# Nanobody substitutions at the surface of YoeB

The target is a putative bacterial mRNA interferase, YoeB.

Target sequence: MYEIEFSKEAVKHVLLMRKSSPQLFKKLEKLLDELREHPYTGTGHPEQLRYLEGVWSRQLDKKNRIRYMVNETTVIVFIISAWGHYDDK

Starting nanobody: DVQLVESGGGLVQAGGSLGLSCAASGTLGPILIMGWYRQAPGKQREMVATSFARWGTAYADSAKGRFTISRDNAKNTVYLQMNSLKPEDTAVYYCNYIPLAAPDDDDTYWGQGTQVTVSS

Here is the predicted structure of the unmutated complex.
């Protein structure tokens, strides 16, 4: 089982999502539980990003993604961001 | 209502260690966050470490590798083990709590803070 670490930005994104979109937050909870067990497979179409070495992405919905890295030596999934477009509007 | 009480602060020489604790009491719901912030004189309060629900943790860059957050859910207590302390770590350290189910704007609870002073 992997431990999850969050960036400071990811903490802010999660807190905003909790307040603004409870349905999206429930999807995030499911994705986080999956990342603890199987970081490379599951919901949200896991994919490795082309321009960022070692960075993975999963969709939360059409507008929002979670981006993360997996360290197999330390058994840590590091959450870089959980983007929401609500900050730009 | 919820009350947070920090303890463990004090004076320590650079390179030393301190362990902080924060006990939460009152009517707590499921926990989204229990964590530690700090505020040095003349600066804004900043996140140091956060324990996030059942999933994991977050650390400020300045704390990573030196500080460890942990939580005892049975006691509703969060801990911060601080190693390799530097004078720049001198601040008042605040515990916070955020409930999981909190639709309202003002859902962050804060402790009164504990002073940490690191001498050179």
């Amino acid at each position: 089982m992997y431990e999850i670490e969050f960036s400071k930005e990811a903490v802010k994104h999660v807190l905003l999502m909790r307040k603004s979109s409870p349905q999206l937050f429930k999807k995030l909870e499911k994705l986080l539980d999956e990342l603890r067990e199987h970081p490379y497979t599951g919901t949200g179409h896991p994919e490795q990003l082309r321009y960022l070495e070692g960075v993975w992405s999963r969709q939360l919905d059409k507008k929002n993604r979670i981006r993360y890295m997996v360290n197999e030596t330390t058994v840590i999934v590091f959450i870089i961001s959980a983007w929401g477009h609500y900050d730009d509007k | 209502d919820v009350q947070l009480v920090e303890s463990g602060g004090g004076l320590v020489q650079a390179g030393g260690s301190l362990g902080l604790s924060c006990a939460a009491s009152g009517t707590l719901g499921p926990i989204l966050i229990m964590g530690w912030y700090r505020q040095a004189p003349g600066k804004q309060r900043e996140m140091v470490a956060t324990s996030f629900a059942r999933w994991g943790t977050a650390y400020a860059d300045s704390a990573k590798g030196r500080f460890t957050i942990s939580r005892d859910n049975a006691k509703n207590t969060v801990y911060l083990q601080m190693n390799s302390l530097k004078p720049e770590d001198t601040a008042v350290y605040y515990c916070n709590y955020i409930p999981l189910a909190a639709p309202d704007d003002d859902d962050t609870y804060w402790g009164q803070g504990t002073q940490v002073t690191v001498s050179s």

The target's site combines strand residues I4, E5 and F6 with a helical surface including V11, V14, L15, R18, K19, F25, E29, L32, D33 and R36. All structures and outcomes here come from computation, and none from experiment.

Numbering is sequential along each chain, with no antibody scheme. Every substitution is in the nanobody, and each variant is compared with the parent, the best design so far.

## R54Y/T57Q

In CDR2, R54 forms salt bridges with target E29 and D33, while T57 makes backbone hydrogen bonds with target I4 and F6. In what direction, if any, would R54Y/T57Q move predicted binding?

Downward, so the parent stays. Q57 keeps the backbone bonds, and Y54 hydrogen-bonds to target D33, but both salt bridges vanish. Losing a positive charge beside two acids is the likelier cost.

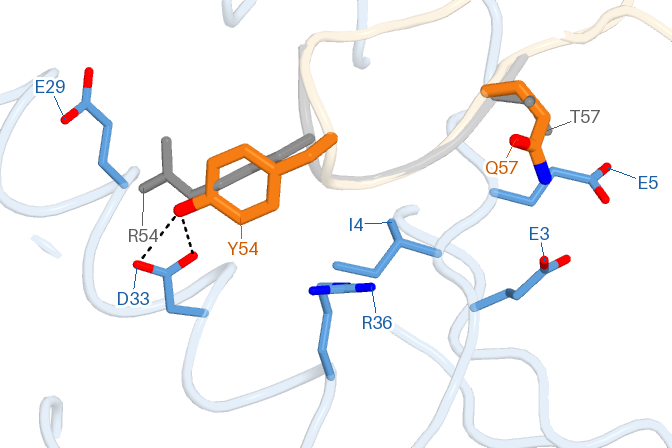
R54Y/T57Q near target I4, E29 and D33, with old side chains gray, new ones orange and target residues blue. Only one of the repeated predictions is pictured each time, with dashes for its possible hydrogen bonds; the text follows the consensus of the predictions, so the two can differ.

## Y59P/I98T/L100P

Y59 in CDR2 grazes target E5 and F6. In CDR3, I98 rests on target L15, while L100 contacts target F25 and R18. What is the predicted effect of Y59P/I98T/L100P on binding?

Negative. T98 adds a backbone bond to target R18, but P100 loses its own bond and the F25 contact, and P59 has no stable partner. Either proline may also distort its surroundings.

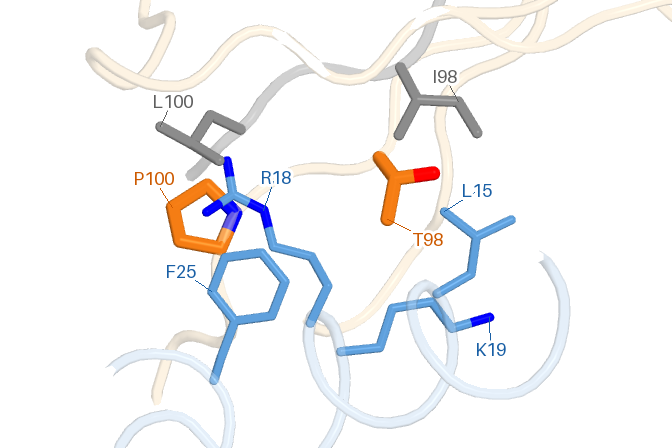
I98T/L100P near target L15, R18 and F25.

## F52Y/A102Y

F52 in CDR2 sits against target F6, V11 and V14, and A102 in CDR3 brushes target R18. Does F52Y/A102Y improve, impair or maintain predicted binding?

It impairs it severely, leaving no reliable binding pose. A hydroxyl may fit poorly in that hydrophobic patch, though the added bulk at 102 could also be responsible.

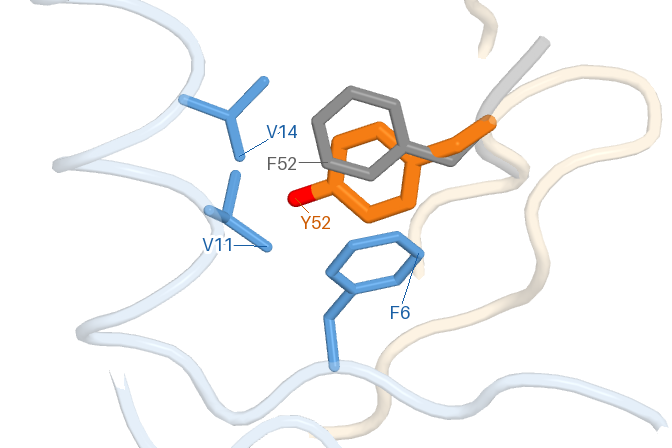
F52Y overlaid on the parent's pose, near target F6, V11 and V14.

## W55M/I98E

W55 in CDR2 lies against target F6, E29 and L32 and hydrogen-bonds to target D33. I98 touches target L15. Would swapping in W55M/I98E upgrade predicted binding?

No, it is a downgrade. M55 still packs but loses the D33 bond. E98 trades hydrophobic contact for a salt bridge to target R18, while binder D107 loses its bridge there, so the new acid probably just replaces an existing partner.

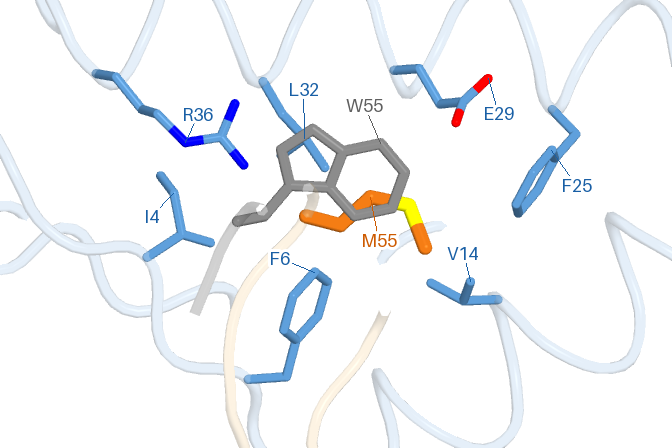
W55M near target F6, F25, E29 and L32.

## Y59L/D105N

Y59 skims target E5 and F6, and D105 in CDR3 lies at the fringe of target K19. Is Y59L/D105N expected to strengthen binding?

No, it is probably neutral, and the parent stays. L59 makes no lasting contact, N105 remains peripheral, and binder K64 loses its salt bridge to target E5. None of these appears essential.

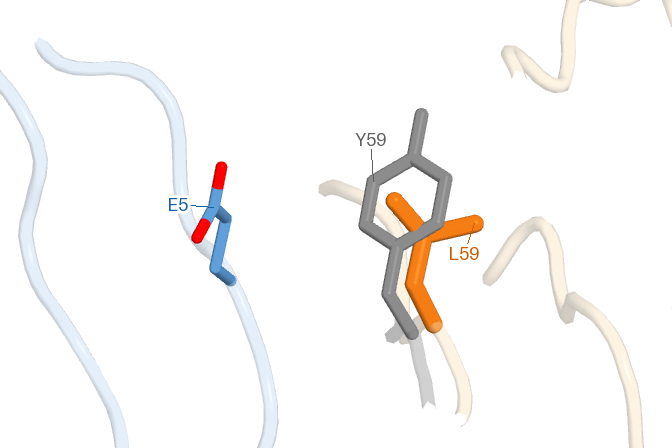
Y59L near target E5.

## G56N/D105T

G56 in CDR2 lightly touches target I4 and F6, while D105 grazes target K19. Is the G56N/D105T variant predicted to bind worse?

Yes, far worse, with no dependable pose. Since position 105 has already tolerated a change, suspicion falls on 56. Glycine may supply a backbone shape or a close fit that asparagine cannot.

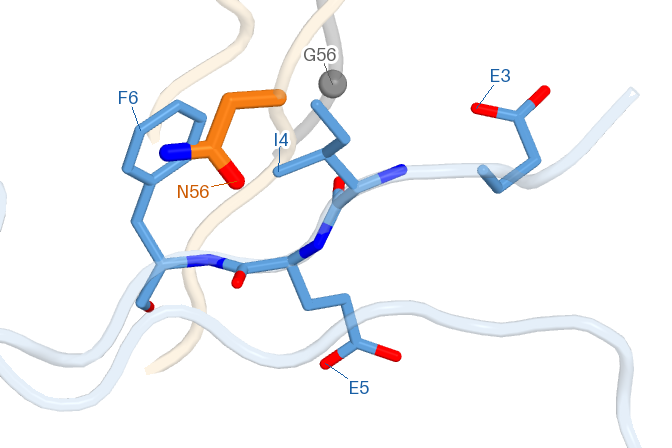
G56N overlaid on the parent's pose, beside target I4, E5 and F6.

## P103S

P103 in CDR3 has no stable contact with the target. Which way, if any, would P103S move predicted binding?

Upward, and this variant becomes the parent. S103 makes a backbone hydrogen bond to target K19, and binder D107 gains a salt bridge to the same lysine. Serine appears to favor a loop shape that gathers partners around K19.

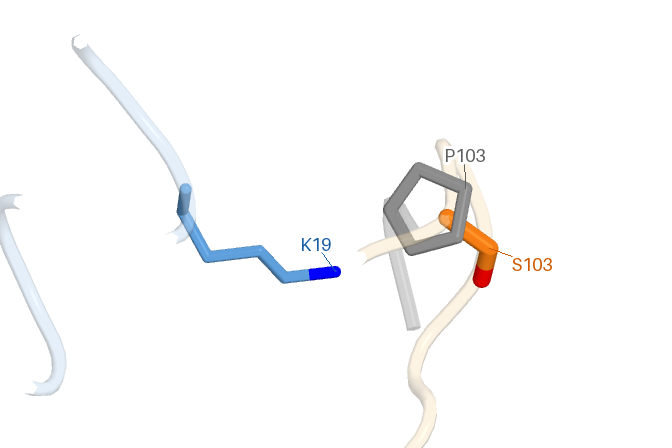
P103S near target K19.

## L32F/S103G

Binder L32 in CDR1 leans on target R18, and S103 bonds to target K19. What is the predicted effect of L32F/S103G?

Negative. Neither new residue holds a contact, and binder D107 loses its bridge to target R18. The ring may fit poorly, or glycine may leave CDR3 too loose.

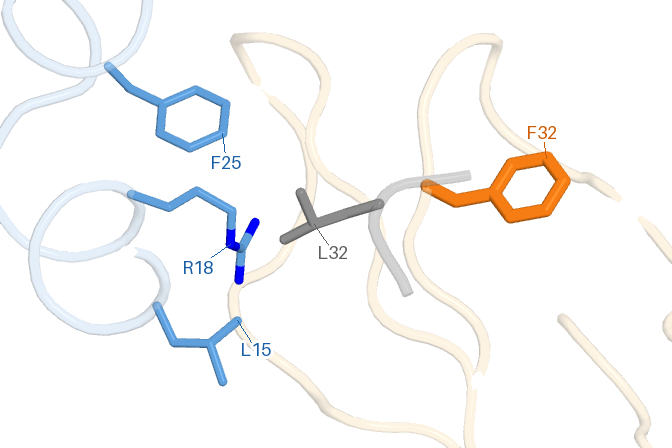
L32F near target L15, R18 and F25.

## I33M/T57I/Y59V

I33 in CDR1 touches target L15, T57 pairs with the target strand, and Y59 grazes target F6 and K8. Estimate whether I33M/T57I/Y59V improves, impairs or maintains binding.

It is predicted to improve it, and all three carry forward. M33 retains the L15 contact, I57 adds packing on target E5, and V59 stays marginal. Binder T50, R54 and W55 also gain contacts, suggesting a snugger fit that cannot be credited to any one substitution.

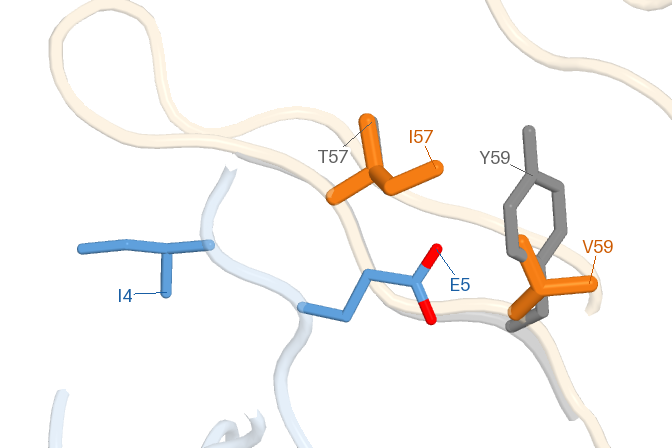
T57I/Y59V near target I4 and E5.

## D105Y

In this parent, D105 makes a backbone hydrogen bond to target K19. Would D105Y be an upgrade for predicted binding?

No, more of a wash, and it is not kept. Y105 makes the same bond, which plausibly explains why the side chain's charge matters little.

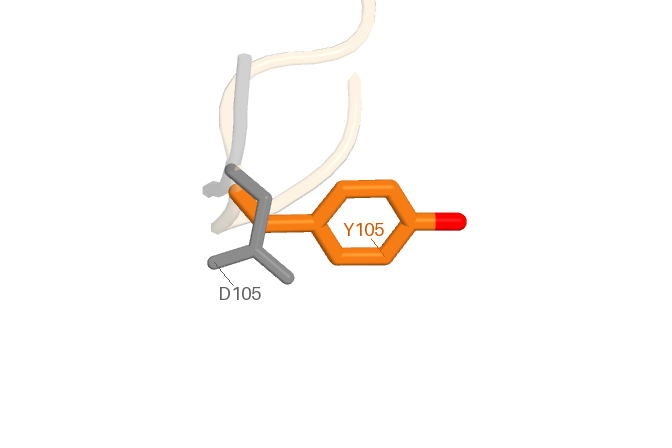
D105Y, with no target residue close enough to draw.

## F52K/I57Y/S103A

F52 covers target F6, V11 and V14, I57 pairs with the target strand, and S103 bonds to target K19. Is F52K/I57Y/S103A likely to strengthen binding?

No, predicted binding weakens sharply, and no credible pose emerges. Burying lysine's charge in a hydrophobic patch is a likely cost, although the other substitutions may contribute.

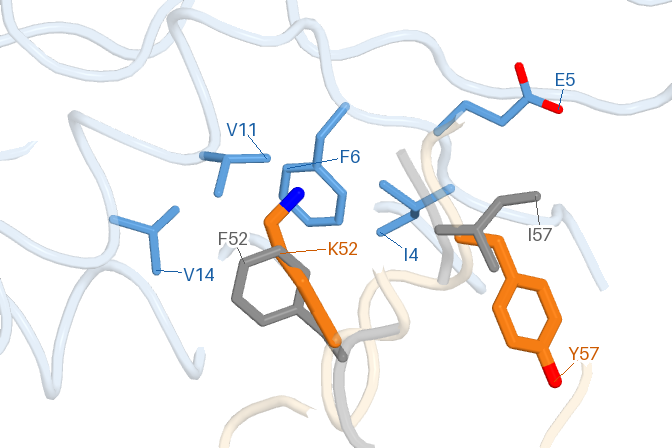
F52K/I57Y overlaid on the parent's pose, near target I4, F6, V11 and V14.

## F52Y/R54F/A102W

F52 occupies the hydrophobic patch, R54 bridges target E29 and D33, and A102 now nestles against target R18 and K19. Is F52Y/R54F/A102W expected to bind worse?

Yes, much worse, and its placement is uncertain. Tyrosine at 52 again comes with a large aromatic at 102, so their effects remain entangled. Removing the arginine's charge probably adds to the damage.

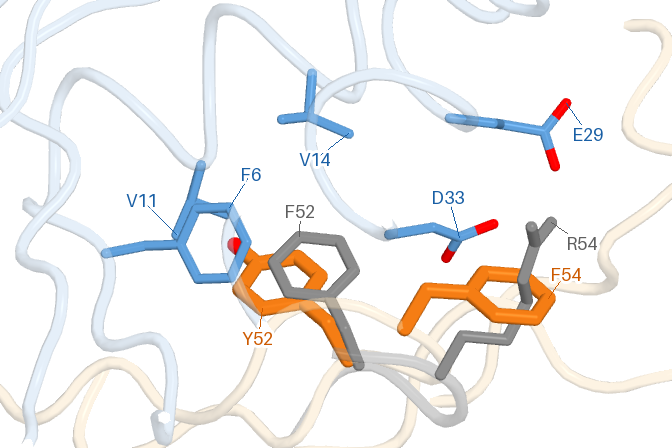
F52Y/R54F overlaid on the parent's pose, near target F6, V11, E29 and D33.

## L32Y/F52L/G56A

Binder L32 now only brushes target L15, R18 and F25. F52 fills the hydrophobic patch, and G56 skirts the target strand. In what direction, if any, would L32Y/F52L/G56A move predicted binding?

Steeply downward, with no trustworthy pose. Both variants that replace G56 fare this way, hinting that even a methyl group is unwelcome there, though neither changes it alone.

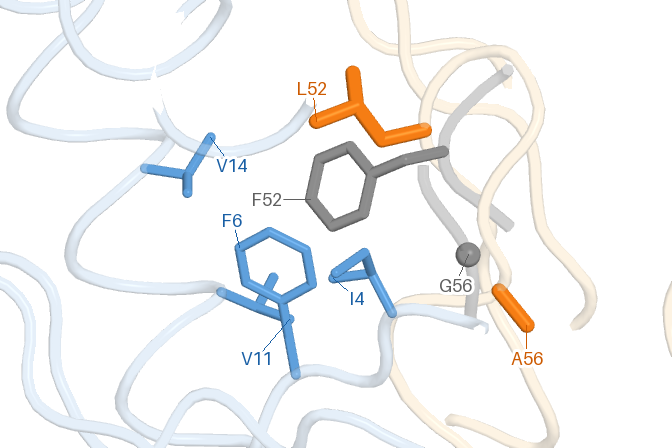
F52L/G56A near target I4, F6, V11 and V14.

## I57N

I57 makes backbone bonds with target I4 and F6 and rests against target E5. What is the predicted effect of I57N on binding?

Neutral, so isoleucine stays. N57 loses the E5 packing but preserves both bonds, suggesting that this position works mainly through its backbone.

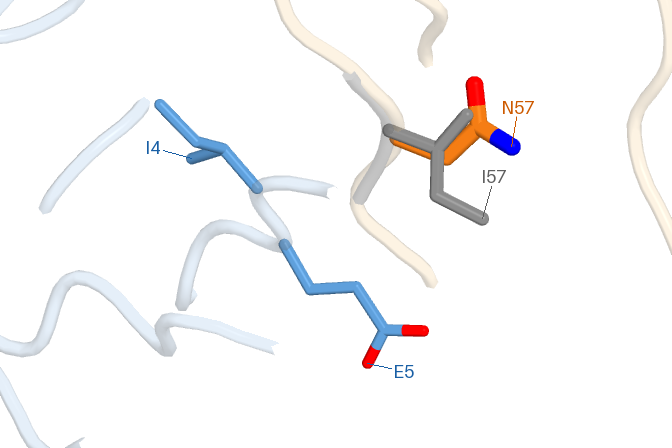
I57N beside target I4 and E5.

## W55V/S103D

W55 spans target I4, F6, E29 and L32 and bonds to target D33, while S103 bonds to target K19. Does W55V/S103D improve, impair or maintain predicted binding?

It impairs it greatly. V55 reaches only target L32 and R36, and is probably too small to replace the indole. D103 finds no stable partner despite its charge, and binder D107 loses its bridge to target K19.

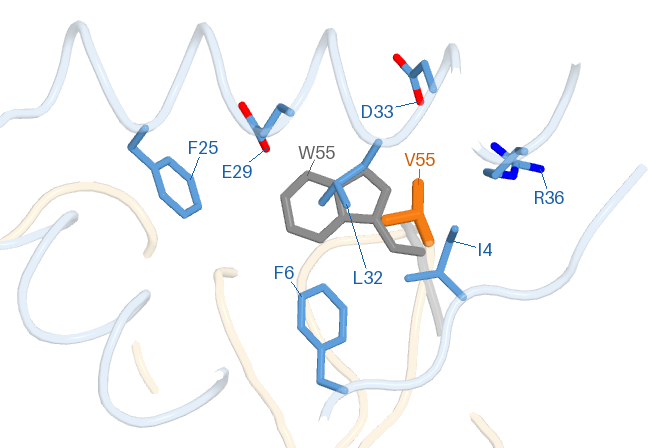
W55V near target F6, E29, L32, D33 and R36.

## L32I/S103A/D107Y

Binder L32 touches the target lightly, S103 bonds to target K19, and D107 in CDR3 bridges target R18 and K19. Would swapping in L32I/S103A/D107Y upgrade predicted binding?

No, it is a large downgrade. I32 settles against target R18 and F25, but A103 and Y107 both disengage. The new packing apparently cannot offset losing the polar contacts with these basic residues.

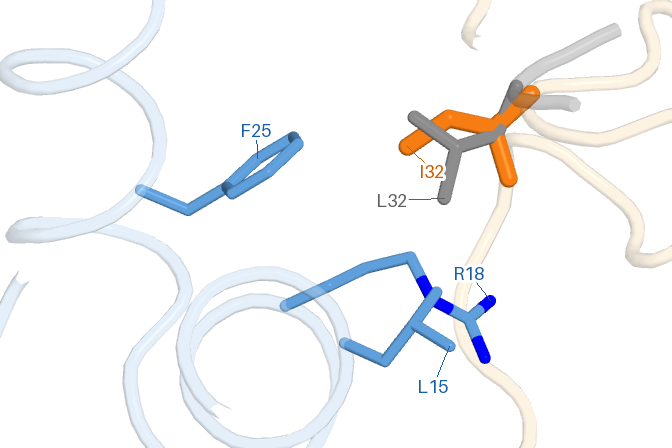
L32I near target L15, R18 and F25.

## A58F/D104V

A58 in CDR2 contacts target F6, and D104 in CDR3 grazes target K19. Is A58F/D104V expected to strengthen binding?

No, it is probably neutral, and the parent stays. F58 exchanges target F6 for S7, K8 and V11, while V104 remains peripheral. The ring seems to relocate packing without a net benefit.

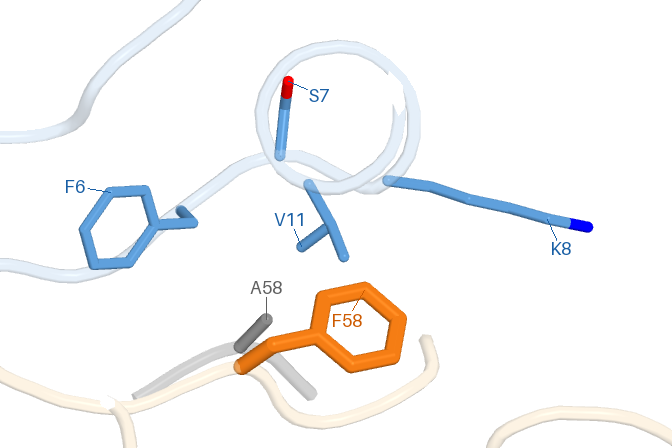
A58F near target F6, S7, K8 and V11.

## L32I/F52L/L100Y

Binder L32 skims the target helices, F52 covers the hydrophobic patch, and L100 contacts target R18 and F25. Is L32I/F52L/L100Y predicted to bind worse?

No, about equally, and it is not kept. I32 packs more fully, L52 retains target F6 and V14, and Y100 preserves leucine's contacts. Leucine at 52 is thus tolerable here, pointing to G56A or L32Y as the trouble in L32Y/F52L/G56A.

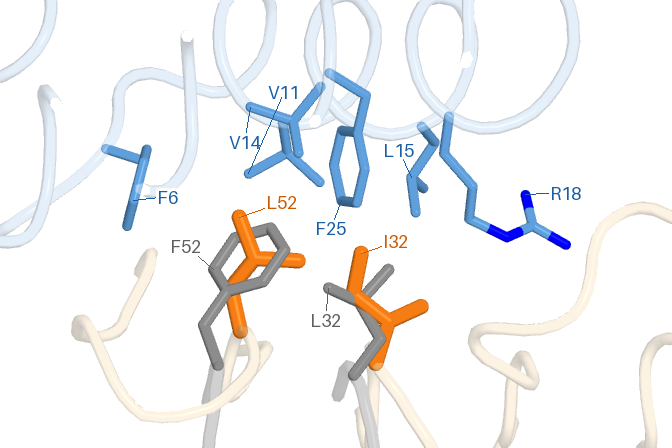
L32I/F52L near target F6, V14, L15, R18 and F25.

## F52I/D106I

F52 lies against target F6, V11 and V14, whereas D106 in CDR3 has no lasting target contact. Which way, if any, would F52I/D106I move predicted binding?

Upward, and both substitutions are kept. I52 touches only target F6, but binder L32 gains target V14 and R18, and binder M33 gains target V11. The smaller side chain may let CDR1 settle closer. I106 makes no stable contact, so any contribution from it is unexplained.

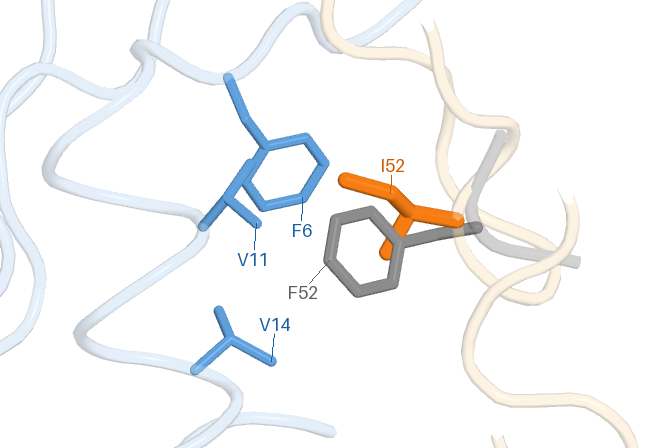
F52I near target F6, V11 and V14.

## What this target wants

The best design carries I33M/F52I/T57I/Y59V/P103S/D106I. It is predicted to bind far better than the starting nanobody, with a confidently modelled interface.

Its sequence: DVQLVESGGGLVQAGGSLGLSCAASGTLGPILMMGWYRQAPGKQREMVATSIARWGIAVADSAKGRFTISRDNAKNTVYLQMNSLKPEDTAVYYCNYIPLAASDDIDTYWGQGTQVTVSS

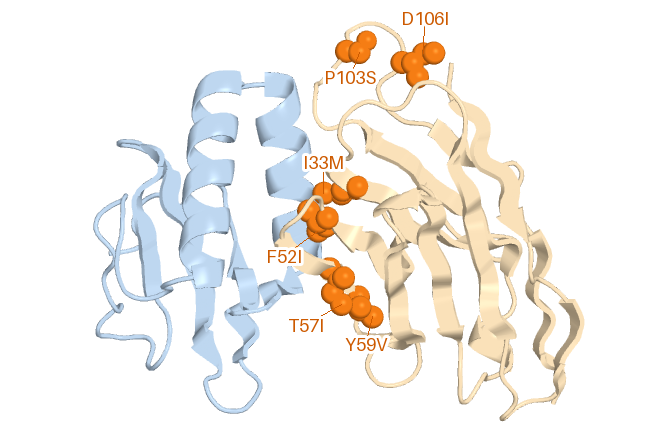
The final complex, with the target pale blue, the binder pale orange and side chains that differ from the start shown as orange spheres.

The predictions favor nonpolar side chains at binder positions 32, 33, 52 and 98, covering target F6, V11, V14 and L15. In CDR2, they favor arginine at 54 facing target E29 and D33, tryptophan at 55 for broad packing and a hydrogen bond, glycine at 56, and a backbone at 57 that pairs with the target strand. In CDR3, they favor backbone bonds to target R18 and K19, supported by serine at 103 and aspartate at 107, with a sizeable hydrophobic residue at 100 against target F25. Binder positions 58, 104 and 105 look more permissive.

The changes to avoid are tyrosine or lysine at 52, a smaller residue at 55, any side chain at 56, large aromatics at 32 or 102, and the loss of R54, S103 or D107. These warnings come from variants with several substitutions, so the blame on any single position remains an inference.